Side-chain swaps in a minibinder against a phage gp6-like head-tail connector protein

The target is a phage gp6-like head-tail connector protein, or possibly one domain of it. The site spans several helices and neighbouring loops, and the binder is a 74-residue helical miniprotein. All structures and binding effects here are computed rather than measured, and may be mistaken.

Target sequence: MIVPLADLKVHLRVDHDAEDWLITNIGLAAELRVRNWIGRPIYAAAEDLPPATDPRYNRYQMVADEAIIVAIMQLADRMYQQRSGEGDSQGDAVPPRTVRDLLSGYRVFFPAPEAGEGW

Starting binder: KKKSRKKKKDEAEEEWNKQQIKELLEFIPNIKKQKKKAGDKDKDFIRRLIKSVVESFDDPEAKAEAKKIIKELL

This is the structural model for those sequences.
């Protein structure tokens, strides 16, 4: 888990433990959505990176920096605020614009551009 | 007019797609265990969480497999 529960709760301004299970799962879902959007595995620290001999090794693997952490928190906040199903919560396949702006430089397009068409 | 060209997934892309599905499979059982304690509104929200992760898959074949998995488990 890249963003700890305690940090998520501070960002969401939750000061009780009654929703810890829910917030944990929101944070995990947000983490998965961010990595799915950028197309690369993300780890909390350099010591978490798989070595090249590990089946999980990916040449695009990365350690989360501040932009990634903020993106996870912003996505988690949106998901938490919309947990009642209100508003424009219809299938959040695409992250919000603010999250996408943070992540734009991190995206890996698959396959890697072989022809260099405008990338 | 954009690329609609058929693509061959290379080995790195296929491994990434498998990893995404493995993580989804680990995510779902954890939520189902907690879902037994949740109220009806929270159960519906949990289903939407899982669907939002599946909808974030980019590869069409991986997304279709993920949708099949959640249909069987949810």
């Amino acid at each position: 888990m890249i963003v700890p529960l305690a940090d998520l709760k501070v960002h969401l301004r939750v000061d009780h433990d009654a929703e810890d299970w829910l917030i944990t799962n929101i944070g995990l879902a947000a983490e998965l959505r961010v990595r799915n959007w950028i197309g690369r595995p993300i780890y909390a620290a350099a010591e978490d990176l798989p070595p090249a001999t590990d089946p999980r090794y990916n040449r695009y693997q990365m350690v989360a920096d501040e932009a990634i952490i903020v993106a996870i928190m912003q996505l988690a906040d949106r998901m938490y605020q919309q947990r009642s199903g209100e508003g424009d919560s219809q299938g959040d396949a695409v992250p919000p614009r603010t999250v996408r702006d943070l992540l734009s430089g991190y995206r890996v397009f698959f396959p890697a551009p072989e022809a260099g068409e405008g990338w | 007019k954009k690329k609609s060209r058929k693509k061959k997934k290379d080995e790195a892309e296929e491994e990434w797609n498998k990893q995404q599905i493995k993580e989804l499979l680990e995510f779902i059982p954890n939520i189902k265990k907690q879902k037994k304690k949740a109220g009806d509104k929270d159960k519906d929200f949990i289903r939407r969480l899982i669907k939002s992760v599946v909808e974030s898959f980019d590869d069409p074949e991986a997304k279709a497999e993920a949708k099949k998995i959640i249909k069987e488990l949810l």

Target residues from Trp21 to Trp37 provide a helical surface of mixed hydrophobic and polar character, bordered by loop residues such as Pro41, Arg59, Arg83 and Asp92. Each trial is built on and compared with the template, the best design so far. Swaps are always in the binder.

Trial 1. The swap p.Glu61Ala is predicted to leave binding essentially unchanged. Neither side chain makes steady contact with the target from this position in the binder's third helix, which probably explains the indifference. The starting design remains the template.

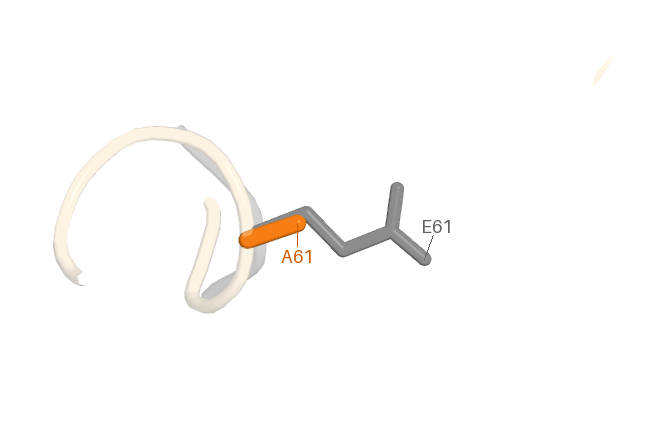
Position 61 in p.Glu61Ala, with no target residue near enough to draw; close-ups show old side chains in gray, new ones in orange and target residues in blue. Only one of the repeated predictions is pictured each time, with dashes for its possible hydrogen bonds; only those that persist from model to model count as bonds in the text.

Trial 2. With p.Phe45Leu, predicted affinity is about the same. In the binder's second helix, Phe45 rests against target Leu22, Ile26 and Arg83, while the smaller leucine reaches only Leu22 and Arg83. An aliphatic side chain apparently covers enough of this patch, but the swap is not adopted.

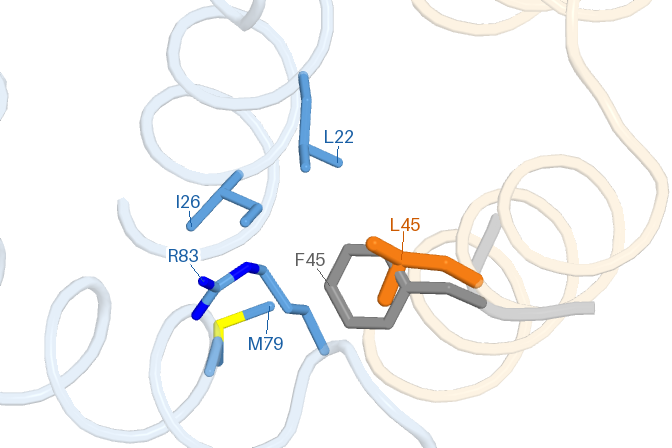
The p.Phe45Leu swap beside target Leu22, Ile26, Met79 and Arg83.

Trial 3. Together, p.Gln20Leu and p.Arg48Tyr are predicted to weaken binding. Binder Gln20, in the first helix, hydrogen-bonds to target Asn36, which leucine cannot do. In the second helix, Arg48 hydrogen-bonds to the backbone of target Gln82 and Arg83, whereas tyrosine lies against Met79, Gln82 and Asp92. The binder also shifts on the target. The new packing may not repay the lost polar contacts, though neither swap can be singled out. Both are dropped.

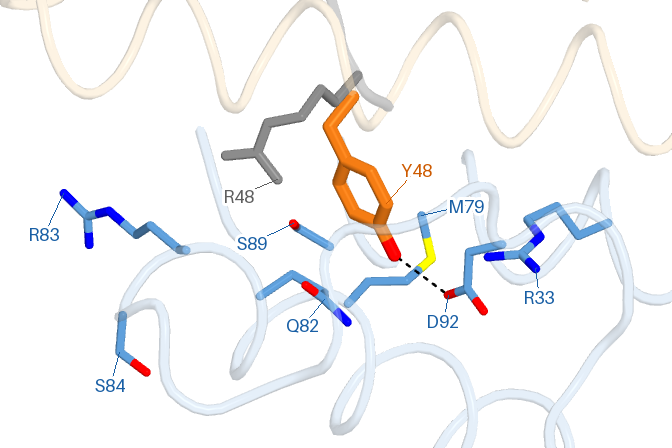
The p.Arg48Tyr swap with target residues including Met79, Gln82, Arg83 and Asp92.

Trial 4. The pair p.Phe27Tyr and p.Ser56Asp is predicted to destabilize the complex greatly, and the variant cannot be placed reliably on the target. In the template, Phe27 of the first helix covers target Asn25, Leu28, Ala29 and Leu32, while Ser56 of the second sits against target Arg33 and hydrogen-bonds to Asn36. A hydroxyl on a largely hydrophobic patch, or a carboxylate in a close polar fit, could each be costly. The cause is uncertain, and neither swap is kept.

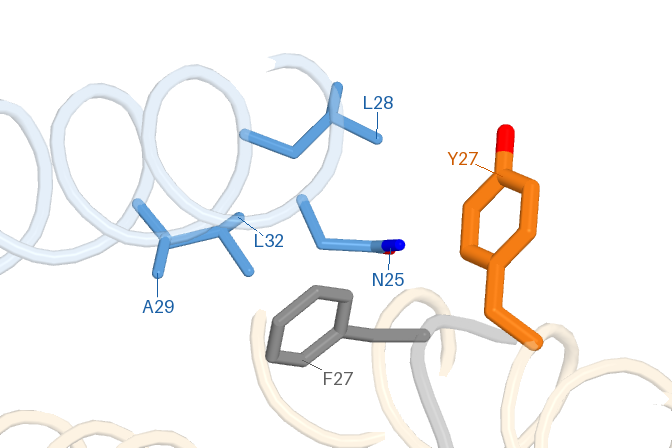
The p.Phe27Tyr swap, overlaid on the earlier pose, with target Asn25, Leu28, Ala29 and Leu32.

Trial 5. Combining p.Lys3Glu and p.Phe57Asp makes predicted affinity much lower, again without a trustworthy binding arrangement. Lys3, in the binder's N-terminal tail, has no lasting target contact, and Phe57, just after the second helix, only grazes target Asn36. These contacts do not explain the loss. Replacing an aromatic ring with a charge might disturb the binder's own fold. The template stands.

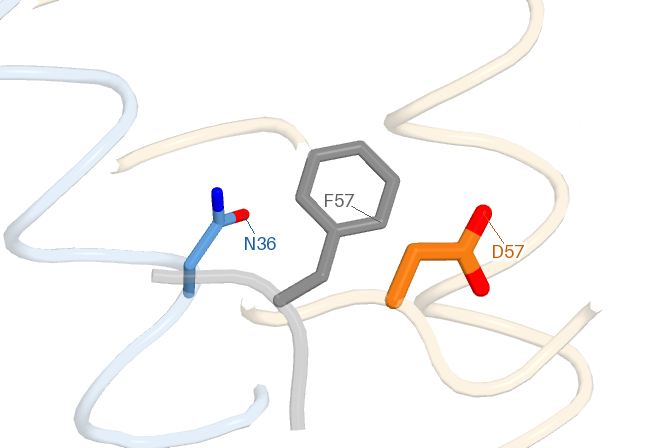
The p.Phe57Asp swap, overlaid on the earlier pose, near target Asn36.

Trial 6. The swaps p.Glu13Tyr and p.Trp16Phe, both in the first helix, are predicted to strengthen binding. Tyr13 lies against target Phe110, as glutamate did, but offers an aromatic surface. Phe16 keeps the tryptophan's contacts with target Arg35, Gly39, Arg40 and Pro41 and adds Asn36. Nearby, binder Ala12 gains a backbone hydrogen bond to target Asn58 and contact with Arg59, and binder Asp10 meets target Phe110. The smaller ring may let this end of the helix settle closer, but the credit belongs to the pair. This variant becomes the template.

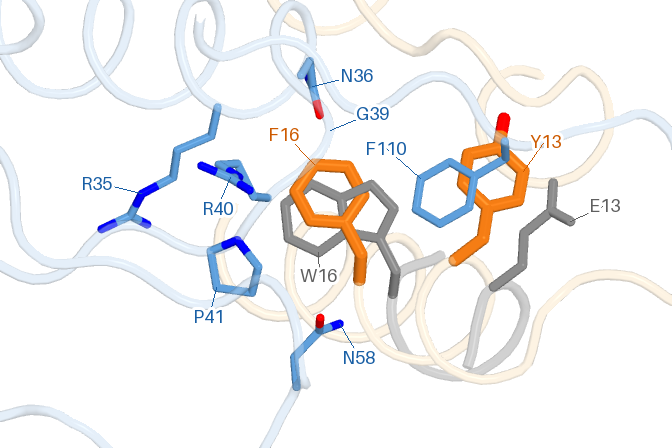
The p.Trp16Phe and p.Glu13Tyr swaps with target Arg35, Asn36, Gly39, Arg40, Pro41, Asn58 and Phe110.

Trial 7. For p.Arg5Ala, predicted affinity hardly moves. Arg5 in the binder's tail only brushes target Trp119, and alanine has no persistent partner, so little seems to be at stake. The swap is not retained.

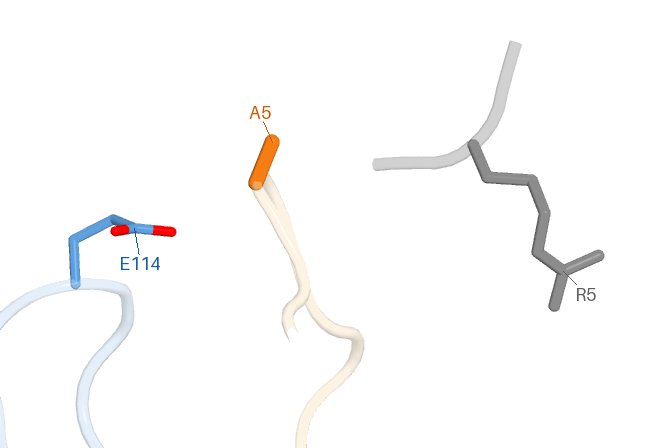
The p.Arg5Ala swap near target Glu114, with the old binder overlaid on the new pose.

Trial 8. Predicted affinity decreases with p.Arg5Asp and p.Ala12Phe. Asp5 stays clear of the target. In the first helix, Ala12 fits against target Arg59 and Tyr60 and makes its backbone hydrogen bond to Asn58, whereas Phe12 touches Tyr60 and Pro111 instead. Binder Asp10 also loses a salt bridge to target Arg59. The bulky ring plausibly holds the helix off this loop, although the new charge at position 5 may contribute. Both swaps are discarded.

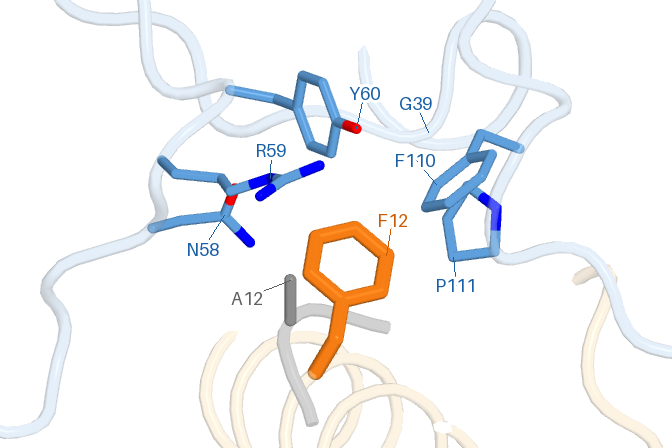
The p.Ala12Phe swap with target residues including Asn58, Arg59, Tyr60 and Pro111.

Trial 9. The swap p.Phe27Leu has little effect on predicted binding. Leucine retains contact with target Asn25 and Leu28 but not Ala29 or Leu32, and binder Asp10 and Ala12 lose their links to target Asn58 and Arg59. Position 27 thus seems to tolerate a smaller hydrophobic residue, and those loop contacts are unlikely to explain trial 8 alone. The template keeps Phe27.

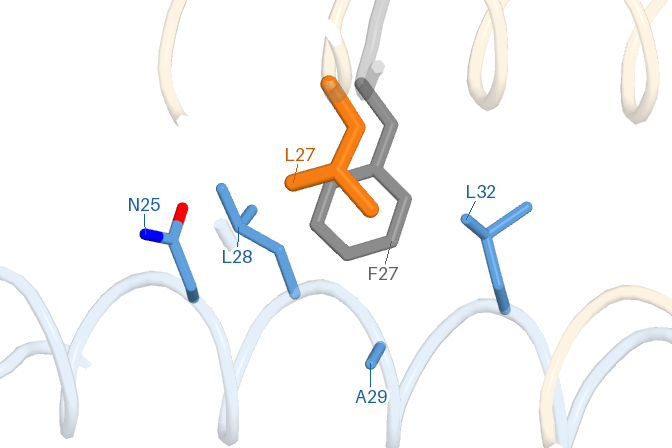
The p.Phe27Leu swap beside target Asn25, Leu28, Ala29 and Leu32.

Trial 10. With p.Lys2Leu, the complex is predicted to be about as stable as before. Neither residue at this tail position engages the target, so the added hydrophobic surface presumably has nothing to cover. The template is unchanged.

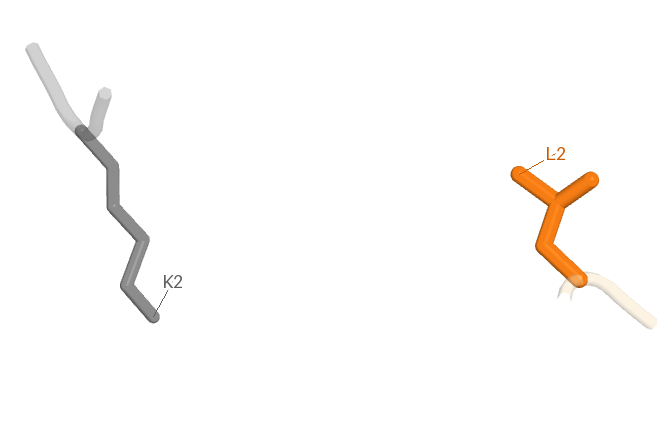
The p.Lys2Leu swap, with the old binder overlaid on the new pose and no target residue within drawing range.

Trial 11. The combination of p.Lys2Arg and p.Arg48Glu leaves predicted affinity roughly level. Position 2 remains away from the target. Glu48 gives up the arginine's hydrogen bond to the backbone of target Arg83 and merely skims Gln90. That bond appears dispensable, which suggests that the loss in trial 3 owes more to Leu20 or to the tyrosine ring than to removing arginine. Neither swap is carried forward.

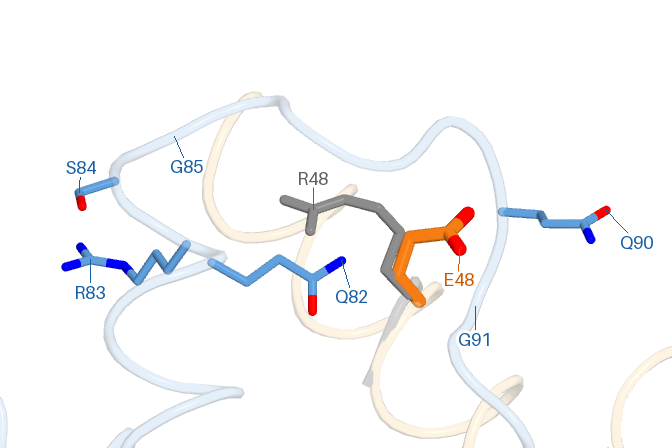
The p.Arg48Glu swap with target residues including Gln82, Arg83 and Gln90.

Trial 12. Predicted affinity increases with p.Glu55Asp and p.Asp58Gln. Near the end of the second helix, Glu55 touches target Ala93, while the shorter Asp55 sits against target Asp92, a normally unfavorable meeting of like charges. In the following loop, Asp58 has no steady partner, but the longer, neutral Gln58 lies against target Trp37 and hydrogen-bonds to the backbone of Ala93. Glutamine is the likelier source of the gain, though it is not tested alone. Both swaps enter the template.

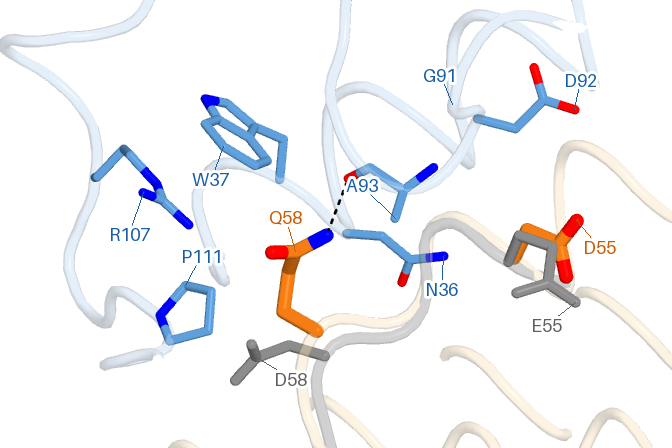
The p.Asp58Gln and p.Glu55Asp swaps with target residues including Trp37, Asp92 and Ala93.

Trial 13. Repeated on this template, p.Arg5Ala is again predicted to be neutral for binding. Arginine has no settled contact here, and alanine only grazes target Arg59, consistent with a peripheral position. Arg5 stays.

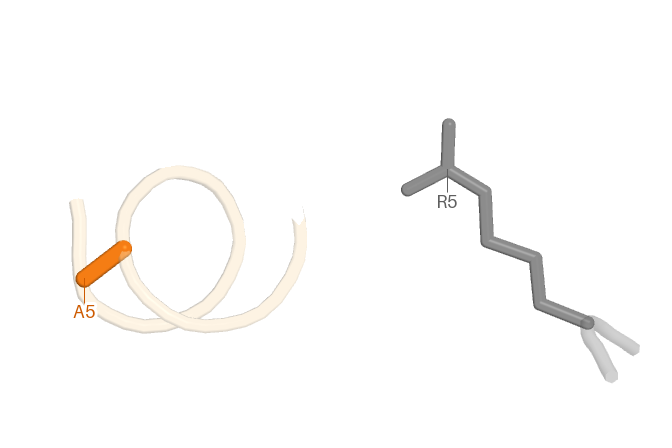
The p.Arg5Ala swap, with the old binder overlaid on the new pose and no target residue close enough to show.

Trial 14. The single swap p.Ala38His is predicted to stabilize the complex. Toward the end of the first helix, Ala38 scarcely reaches target Trp21, whereas histidine packs against it. The imidazole ring probably covers more of the indole while remaining polar enough for the edge of an interface. Binder Glu23 also gains a salt bridge to target Arg35. His38 joins the template.

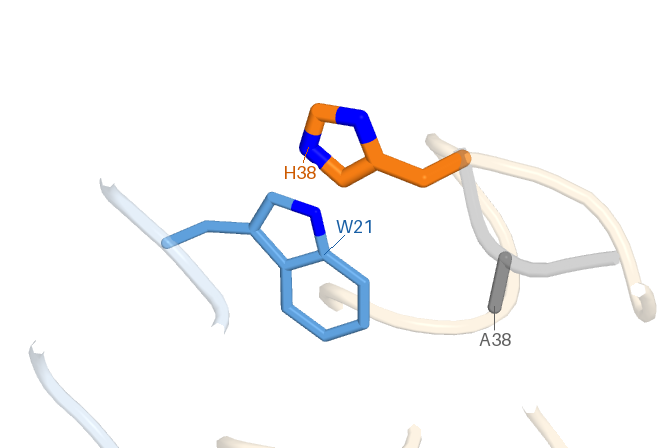
The p.Ala38His swap beside target Trp21.

Trial 15. Predicted affinity is lower with p.Phe16Ala. The phenyl ring fills a site formed by target Arg35, Asn36, Gly39, Arg40 and Pro41, with which a methyl group makes only glancing contact. Binder Gln20 also loses its hydrogen bonds to target Asn36 and the Leu32 backbone, and new contacts, such as binder Gln19 on target Pro41, evidently fail to compensate. The ring appears to anchor this stretch of helix, and Phe16 is retained.

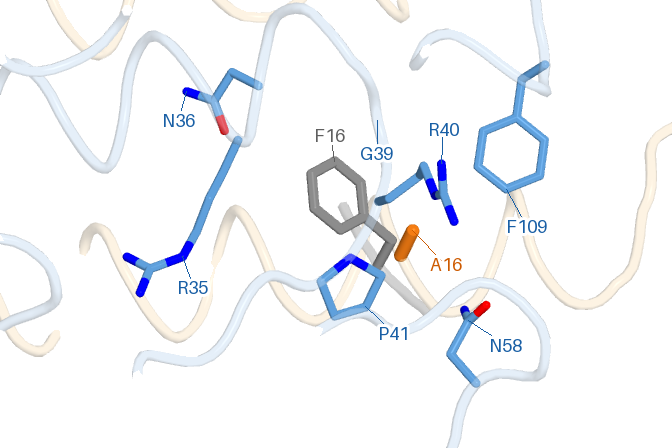
The p.Phe16Ala swap with target residues including Arg35, Asn36, Gly39, Arg40 and Pro41.

Trial 16. Introducing p.Lys9Pro and p.Asp42Gln is predicted to weaken binding. Neither residue at tail position 9 holds onto the target. Asp42, in the loop between the first two helices, lies loosely near target Trp21, Leu22 and Arg83, while Gln42 rests on Trp21. Hydrogen bonds from binder Gln20 and Arg48 to the backbone of target Leu32 and Gln82, respectively, disappear. The contacts offer no clear cause, but removing a negative charge near Arg83 could matter. The pair is rejected.

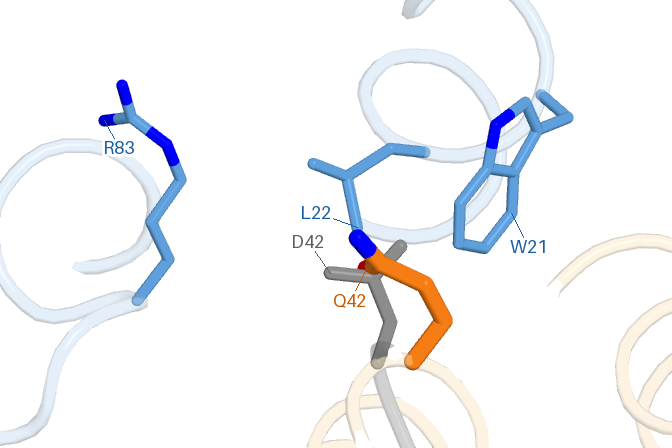
The p.Asp42Gln swap near target Trp21, Leu22 and Arg83.

Trial 17. A second test of p.Glu61Ala leaves predicted affinity much the same. Position 61 is still off the interface. Binder Tyr13 trades target Gly39 and Phe109 for Phe110, suggesting that its ring has more than one comparable resting place. The template keeps Glu61.

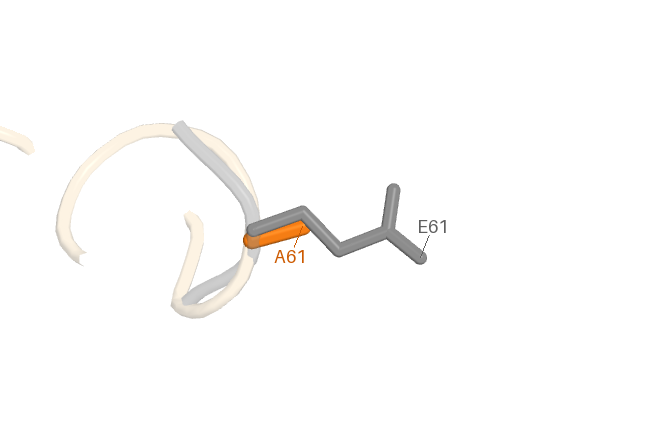
The p.Glu61Ala swap, with no target residue near enough to draw.

Trial 18. With p.Lys9Pro and p.Leu49Ile, predicted binding is essentially unchanged. Pro9 again has no steady target contact. In the second helix, Leu49 touches target Asn25, Ile26, Ala29 and Met79, whereas isoleucine keeps only Met79, apparently at little cost. The tolerance of proline here points toward Gln42 as the liability in trial 16, without proving it. Neither swap is adopted.

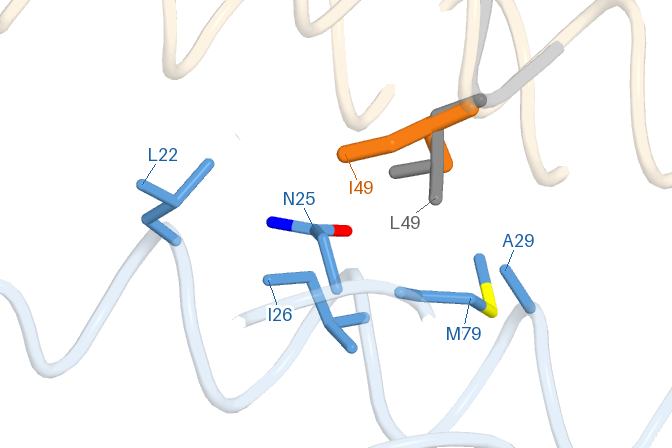
The p.Leu49Ile swap with target Leu22, Asn25, Ile26, Ala29 and Met79.

The best design overall is the trial 14 variant, which carries p.Glu13Tyr, p.Trp16Phe, p.Ala38His, p.Glu55Asp and p.Asp58Gln. Its predicted affinity is much higher than that of the starting design, and its interface is modelled with confidence.

Final binder: KKKSRKKKKDEAYEEFNKQQIKELLEFIPNIKKQKKKHGDKDKDFIRRLIKSVVDSFQDPEAKAEAKKIIKELL

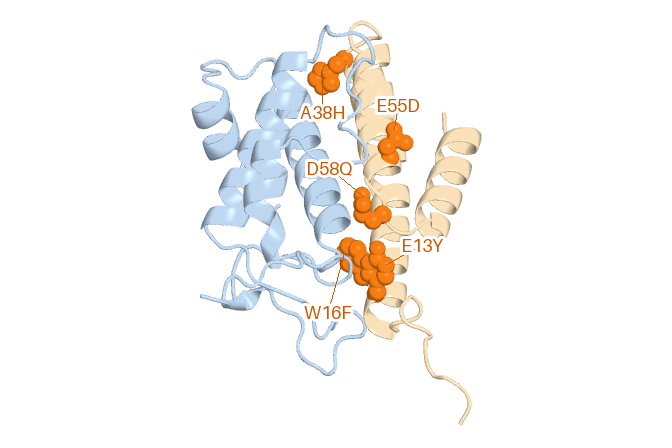
The whole final complex, with the target in pale blue, the binder in pale orange and side chains that differ from the start as orange spheres.

The predictions favor a binder with rings at both ends of its first helix: phenylalanine at position 16 against the target's Arg35 to Pro41 segment, accompanied by Tyr13, and histidine at 38 against target Trp21. Between them, binder positions 27, 45 and 49 form a hydrophobic face over the target's Leu22 to Leu32 surface, where leucine at 27 or 45 and isoleucine at 49 are tolerated. The favored polar contacts are binder Gln20 and Ser56 to target Asn36, binder Glu23 to target Arg35, and binder Gln58, introduced with Asp55, to target Trp37 and the Ala93 backbone. Binder positions 2, 5 and 61 offer no gain in these trials.

The clearest change to avoid is cutting position 16 down to alanine. On the less certain evidence of paired swaps, the predictions also favor keeping position 12 small, Asp42 in place and position 57 hydrophobic, and they disfavor Leu20 with Tyr48 and, especially, Tyr27 with Asp56.